The target is a reverse transcriptase-like protein, possibly a single domain of it.

Target sequence: MKKSPVKIPKRSYAFVDGSFNPVTKIYGCGGFLIDQFGKRHVIQASGDNKEWAVMRNVAGEILGAKKVMELARKLQMKKLIIFYDYEGVANWPLGIWKAKKPVTKDYVQFACSIIACGVKLYFRHVKGHSGISGNEEADRLAKEAIGLLKK

Starting minibinder: MTEEQAAELLRLYRRVEDKYDPDSETFWLAQILLMQYFAKKREGDSNSSRYRRARRFFTKLLEKQ

Backbone model:
């Protein structure tokens, strides 16, 4: 069996990454979504909820995943392929990891609600810092969102 | 026993994931069967029919050229 490189589709996909500012305790996310028509949507957000912040970067990873899922629903996309680095982005919604914290339980319920609305969610792992431009852009946006990267 | 079933299903699922395109409809069904198995396992249900359904489907997909 030949080992295949990661294929990036032309449409209906997203890249997400998270970040955490240990001084301000603000978590953030960055990424982008390419919709079913090929239009690019930038995702950037932050939060300061204390229950989320204890998870540091993981909070940002989850926030980013939720943002692209929400956008996919709003755009009435039939499917979304989420390219991620942190295993929990996929493993919690798939049930492979038990969601024990309020943040992760919320994430699983949210992902299930998106699927119930008719969006097929697919997950594909990409290694961080592997040179894939989508992952690098998501990382940059996440750091900008919380002041860890200059304008 | 149940943990052995979960480990086996995950190994098979990862092989299916490596073989199929990220957005194929066939892979979508594999993903749904995995999620359904773990949902029942989390409820404390030892219902082996979910396990057998997923295992049979993943095995069939891995036998394809």
């Amino acid at each position: 069996m030949k080992k295949s490189p990661v294929k990036i589709p032309k449409r209906s996909y997203a890249f997400v990454d998270g970040s955490f500012n240990p001084v301000t305790k603000i978590y953030g996310c960055g990424g982008f979504l390419i919709d079913q028509f090929g239009k690019r949507h930038v995702i950037q957000a932050s939060g300061d909820n204390k229950e989320w912040a204890v998870m540091r970067n993981v909070a940002g990873e989850i926030l980013g995943a939720k943002k692209v899922m929400e956008l996919a629903r709003k755009l009435q996309m039939k499917k979304l392929i989420i390219f991620y680095d942190y295993e929990g982005v996929a493993n919690w919604p798939l049930g492979i990891w038990k969601a024990k914290k309020p943040v992760t339980k919320d994430y699983v319920q949210f992902a299930c609600s998106i699927i119930a609305c008719g969006v097929k969610l697919y997950f594909r792992h990409v290694k961080g810092h592997s040179g894939i431009s989508g992952n690098e852009e998501a990382d940059r946006l996440a750091k900008e969102a919380i002041g860890l990267l200059k304008k | 026993m149940t943990e052995e079933q979960a480990a086996e299903l995950l190994r098979l699922y990862r092989r299916v994931e490596d073989k199929y395109d990220p957005d194929s409809e066939t892979f979508w069904l594999a993903q749904i069967l995995l999620m359904q198995y773990f949902a029942k396992k989390r409820e404390g249900d030892s219902n082996s029919s979910r396990y057998r359904r997923a295992r049979r489907f993943f095995t069939k997909l891995l036998e394809k050229q």

Every structure and binding effect described here was predicted by computation, and none was measured.

The first variant combined E17D and W28Y. In the binder's first helix, E17 formed a salt bridge with the target's R124, while W28, in the second helix, lay against the target's I115, K120, L121 and Y122. The pair was predicted to weaken binding, so the starting sequence remained the working design. D17 kept the salt bridge, but Y28 no longer reached I115 or L121, and the binder's R14 lost a hydrogen bond. The smaller ring may have covered too little surface, though neither mutation was tested alone.

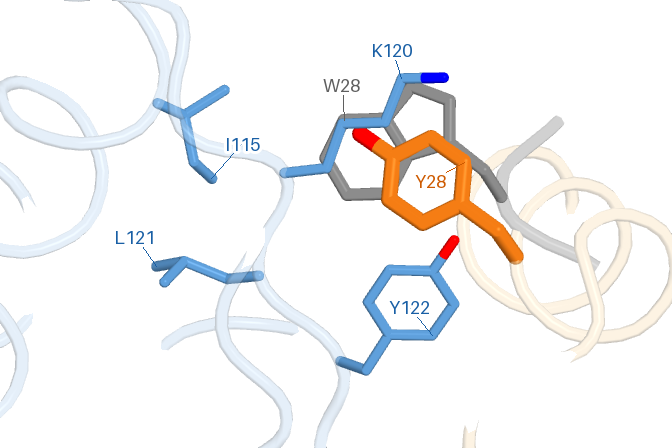
W28Y beside the target's I115, K120, L121 and Y122, with the old side chain in gray, the new one in orange and target residues in blue. The close-ups each come from a single predicted structure, whose polar contacts are dashed; the text follows the consensus of the predictions, so the two can differ.

R14Q changed a first-helix arginine that hydrogen-bonded to the target's N91. This variant was expected to be a weaker binder. Q14 made no lasting contact with the target, probably because glutamine lacks arginine's reach.

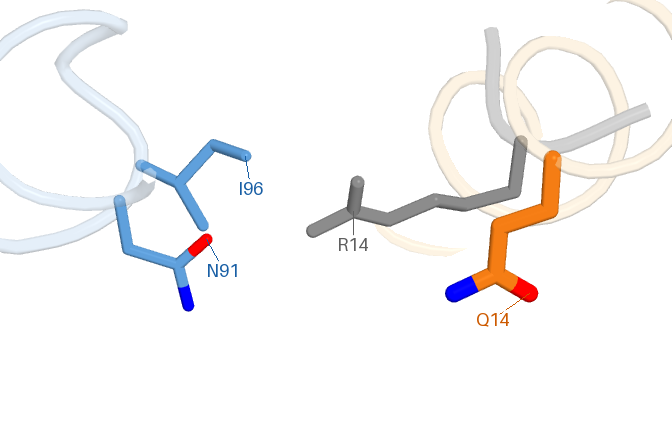
R14Q with the target's N91 and I96.

E17Y and W28R returned to the salt bridge with the target's R124 and the tryptophan spanning its I115 and K120 to Y122. Together they were predicted to impair binding severely, and no reliable binding arrangement emerged. Losing an acid beside R124 while adding a positive charge near K120 could have been unfavorable on both sides.

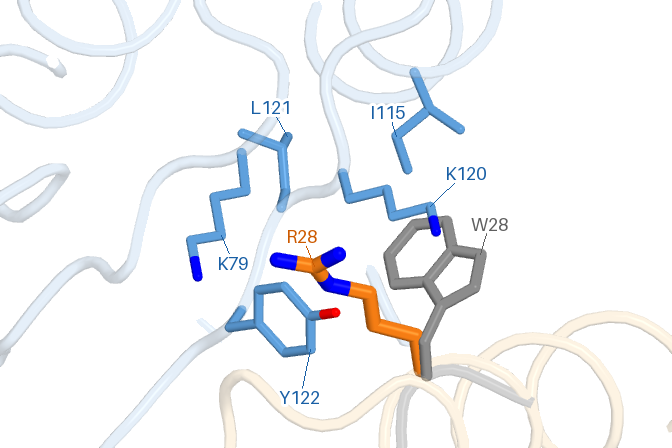
W28R overlaid on the earlier pose, near the target's I115, K120, L121 and Y122.

Next came D23F and M35E. D23, in the loop between those helices, paired with the target's K79 and touched its I81 and Y122; M35, in the second helix, rested on the target's L94. The variant was predicted to bind far worse. Its placement was too uncertain to read contacts from, but a glutamate against leucine would plausibly give up water without gaining a charged partner.

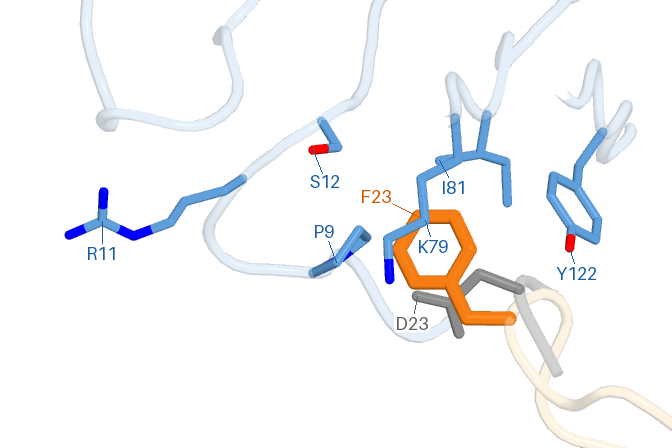
D23F among target residues including K79, I81 and Y122.

S24M and Q31V altered a loop serine that only grazed the target's Y122 and a second-helix glutamine that touched the target's L94 and hydrogen-bonded to the backbone of its L121. Predicted binding weakened sharply, and the complex could not be modelled with confidence. Valine's side chain cannot form that hydrogen bond, which offered one explanation, although S24M may also have contributed.

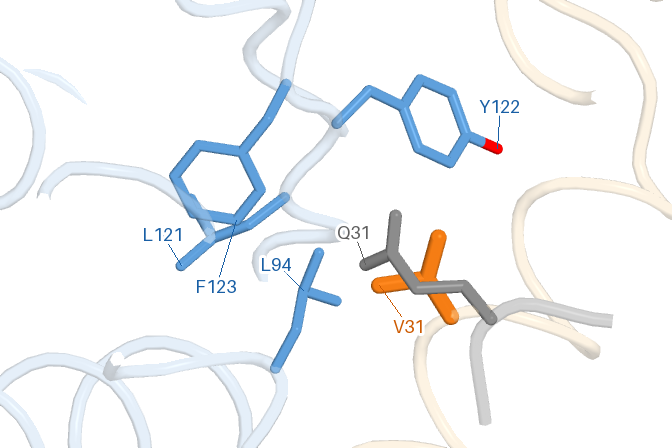
Q31V with the target's L94, L121, Y122 and F123.

F38M replaced a second-helix phenylalanine lying over G95 and I96 in a target loop. Binding was predicted to stay about the same, and the mutation was not kept. M38 retained G95 but let go of I96, suggesting that an aromatic ring was not essential here.

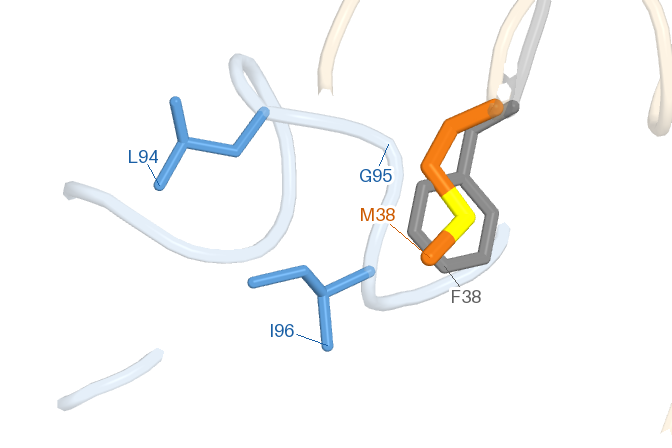
F38M beside the target's L94, G95 and I96.

D23M removed the loop aspartate that bridged to the target's K79 and touched its I81 and Y122. The variant was expected to bind about as well as the working design, which stayed unchanged. Methionine kept those neighbors and added the target's P9, so extra nonpolar contact may have offset the lost salt bridge.

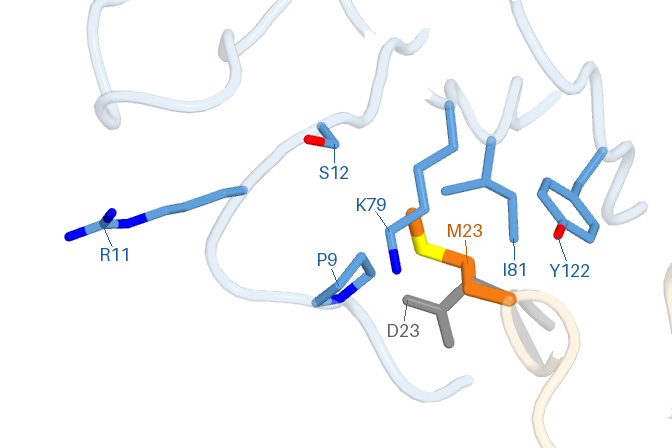
D23M near the target's P9, K79, I81 and Y122.

Y20K was paired with F38V. The binder's Y20, in the loop, used its backbone to hydrogen-bond with the target's R124, and F38 covered the target's G95 and I96. This was expected to be a much weaker binder, and it had no dependable pose. Lysine might have been repelled by R124, and short, branched valine suits a helix less well than the methionine tolerated earlier.

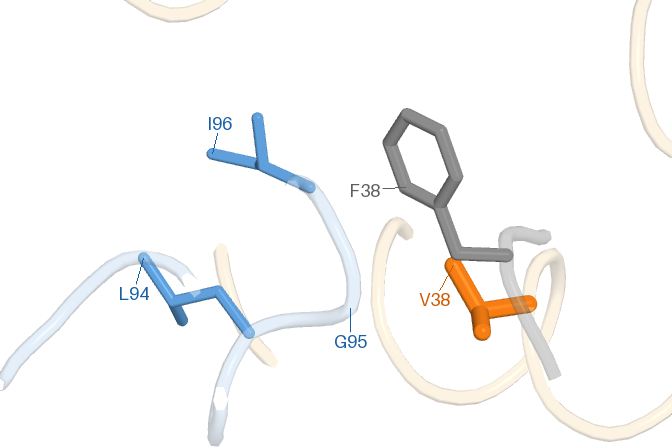
F38V overlaid on the earlier pose, with the target's L94, G95 and I96.

D21L and F38E changed another loop residue whose backbone bonded to the target's R124, along with the same ring over its G95 and I96. A large loss of binding was predicted, with no clear docking position. Aspartate often stabilizes turns, so leucine may have disturbed the loop, while glutamate would have faced a largely nonpolar patch.

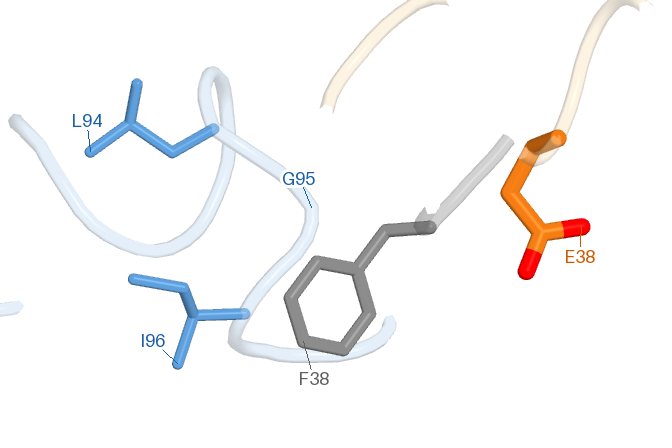
F38E overlaid on the earlier pose, near the target's L94, G95 and I96.

Farther along the second helix, R42L replaced an arginine that hydrogen-bonded to the backbone of the target's G95. The mutation was predicted to impair binding. Leucine found no stable contact, and although the binder's Q31 gained a hydrogen bond to the backbone of the target's F123, this apparently did not make up the loss.

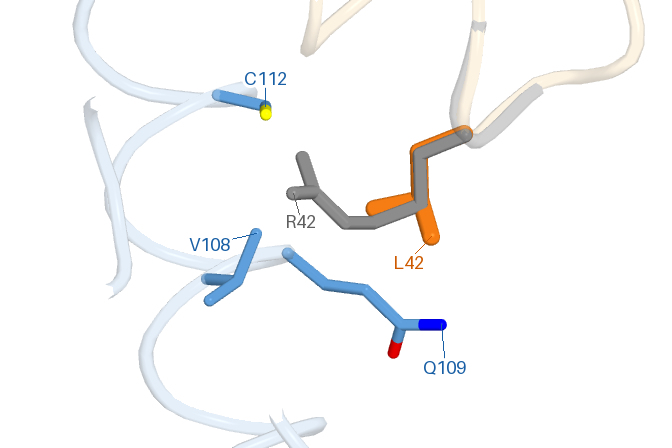
R42L with the target's V108, Q109 and C112, the old binder overlaid on the new pose.

M35L and F38R changed neighboring turns of the second helix, where M35 touched the target's L94 and F38 its G95 and I96. The combination was predicted to strengthen binding and became the working design. The binder shifted, with L35 nestling among the target's P93, L94, L121 and F123. R38 lay along P93 and L94 and hydrogen-bonded to the P93 backbone.

Elsewhere, the binder's R14 traded the target's N91 for I96, its D23 traded the K79 salt bridge for a hydrogen bond to the target's K7 backbone, and its Y20 released R124 as its P22 bonded to the target's Y122. Leucine probably filled a hydrophobic hollow while arginine supplied both a nonpolar stem and a polar tip, but their separate contributions were unknown.

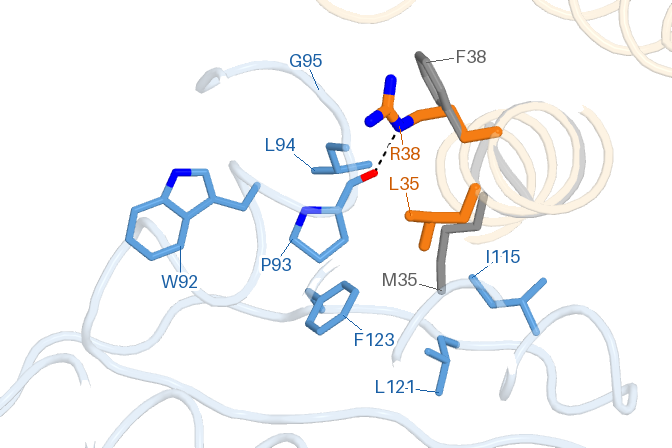
M35L and F38R with the target's P93, L94, L121 and F123, the old binder overlaid on the new pose.

R42A trimmed an arginine that, after the shift, lay against V108 and C112 on a target helix. It was predicted to improve binding and joined M35L and F38R in the working design. A42 touched only C112. A small, helix-favoring residue may have fitted this spot more comfortably than a long charged one. Unlike R42L, this mutation was made when arginine no longer had its G95 hydrogen bond to lose.

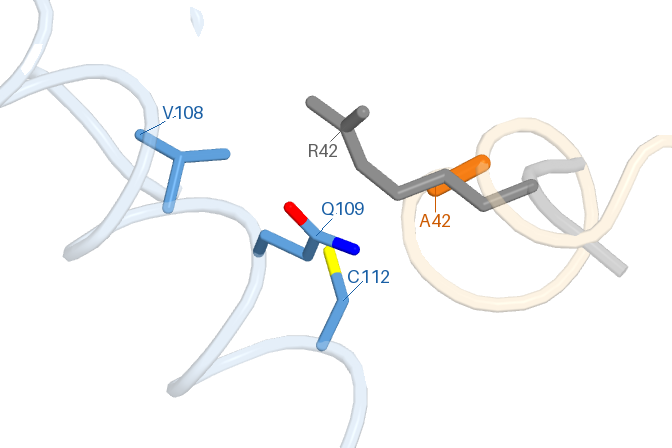
R42A beside the target's V108, Q109 and C112.

A39E and A42S made two second-helix alanines polar. A39 sat against the target's C112 and I115, and A42 against C112. The variant was predicted to bind much worse and could not be placed reliably. This close, nonpolar contact likely had little room for glutamate or use for a serine hydroxyl.

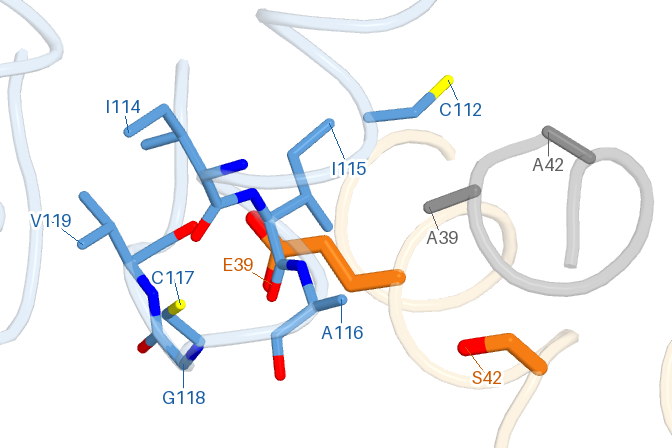
A39E and A42S overlaid on the earlier pose, near the target's C112, I115 and A116.

F27L and A39P, both in the second helix, replaced a ring resting on the target's Y122 and the alanine facing its C112 and I115. They were predicted to weaken binding greatly, leaving the pose unresolved. Proline interrupts a helix's backbone hydrogen bonds and was a natural suspect, though the lost aromatic contact could also have mattered.

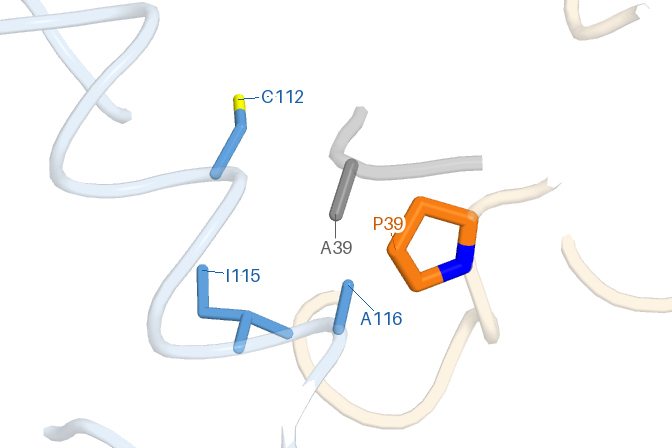
A39P overlaid on the earlier pose, with the target's C112, I115 and A116.

In the same helix, I32F accompanied L35V. I32 touched the target's K120, and L35 now contacted its P93, L94, I115, L121 and F123. A far weaker binder was expected, with no trustworthy model of the complex. Valine may have been too short for the hollow, or phenylalanine too bulky beside K120.

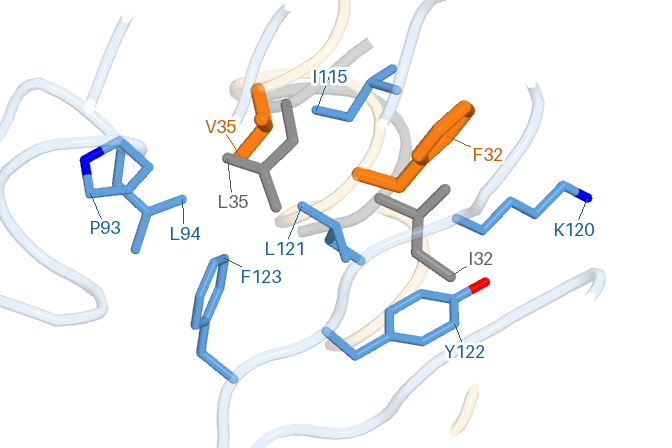
I32F and L35V among target residues including L94, I115, K120, L121 and F123.

Q31S shortened the glutamine that lay against the target's L94, Y122 and F123 and hydrogen-bonded to the F123 backbone. On its own, it was predicted to impair binding heavily. Serine only brushed L94, and the binder moved: its R14 lost the target's I96 and its D23 lost the bond to K7. As with valine earlier, the side chain probably could not reach the target strand's backbone.

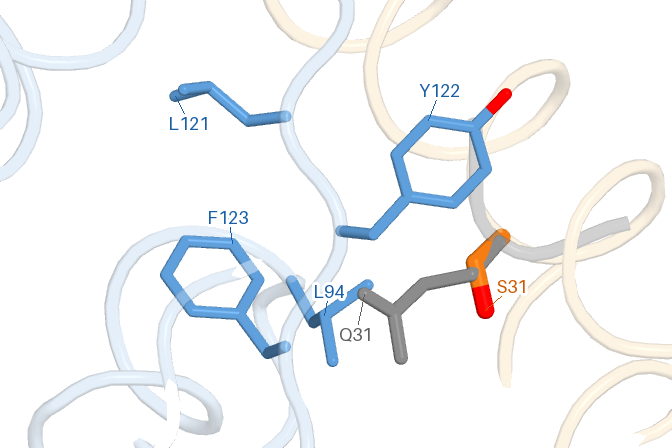
Q31S with the target's L94, L121, Y122 and F123.

D18E lengthened a first-helix aspartate that had no persistent target contact. Predicted binding was essentially unchanged, and the mutation was not carried forward. E18 also stayed clear of the target, as might be expected of a conservative change outside the interface.

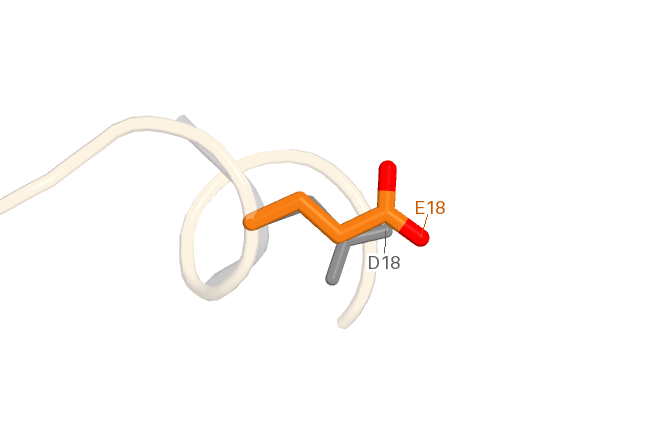
D18E, with no target residue close enough to be drawn.

The best design overall carried M35L, F38R and R42A. It had a confidently modelled interface and was predicted to bind far better than the starting design.

Final sequence: MTEEQAAELLRLYRRVEDKYDPDSETFWLAQILLLQYRAKKAEGDSNSSRYRRARRFFTKLLEKQ

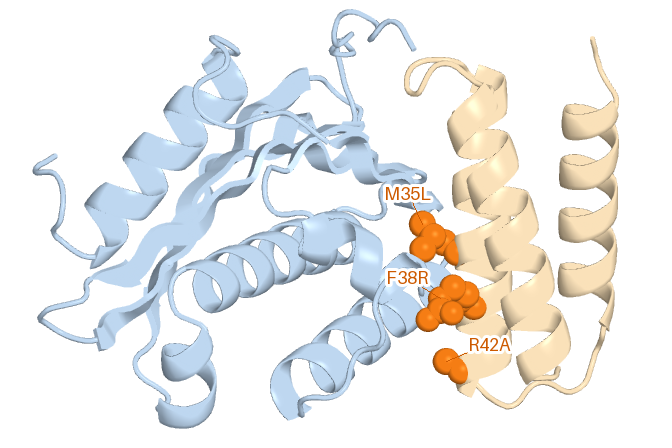
The final complex, with the target in pale blue, the binder in pale orange and side chains that differ from the start as orange spheres.

For this target, the predictions favored a binder helix laid across the hydrophobic surface around P93, L94, I115, L121 and F123. At binder position 31 they favored glutamine, long enough to hydrogen-bond to the target strand's backbone. They favored leucine at 35 together with arginine at 38, the first filling the hollow and the second bonding to the target's P93 backbone. In that pose, small nonpolar side chains suited 39 and 42, opposite the target's C112. The best design also retained aromatic rings at 27 and 28 against the target's Y122, and arginine at 14, where glutamine had fared worse. Position 18, and position 23 in the starting pose, tolerated some change.

The clearest thing to avoid was shortening Q31. Paired mutations also argued, less directly, against acids at 35, 38 or 39, valine at 35 or 38, proline within the binding helix, and giving up W28.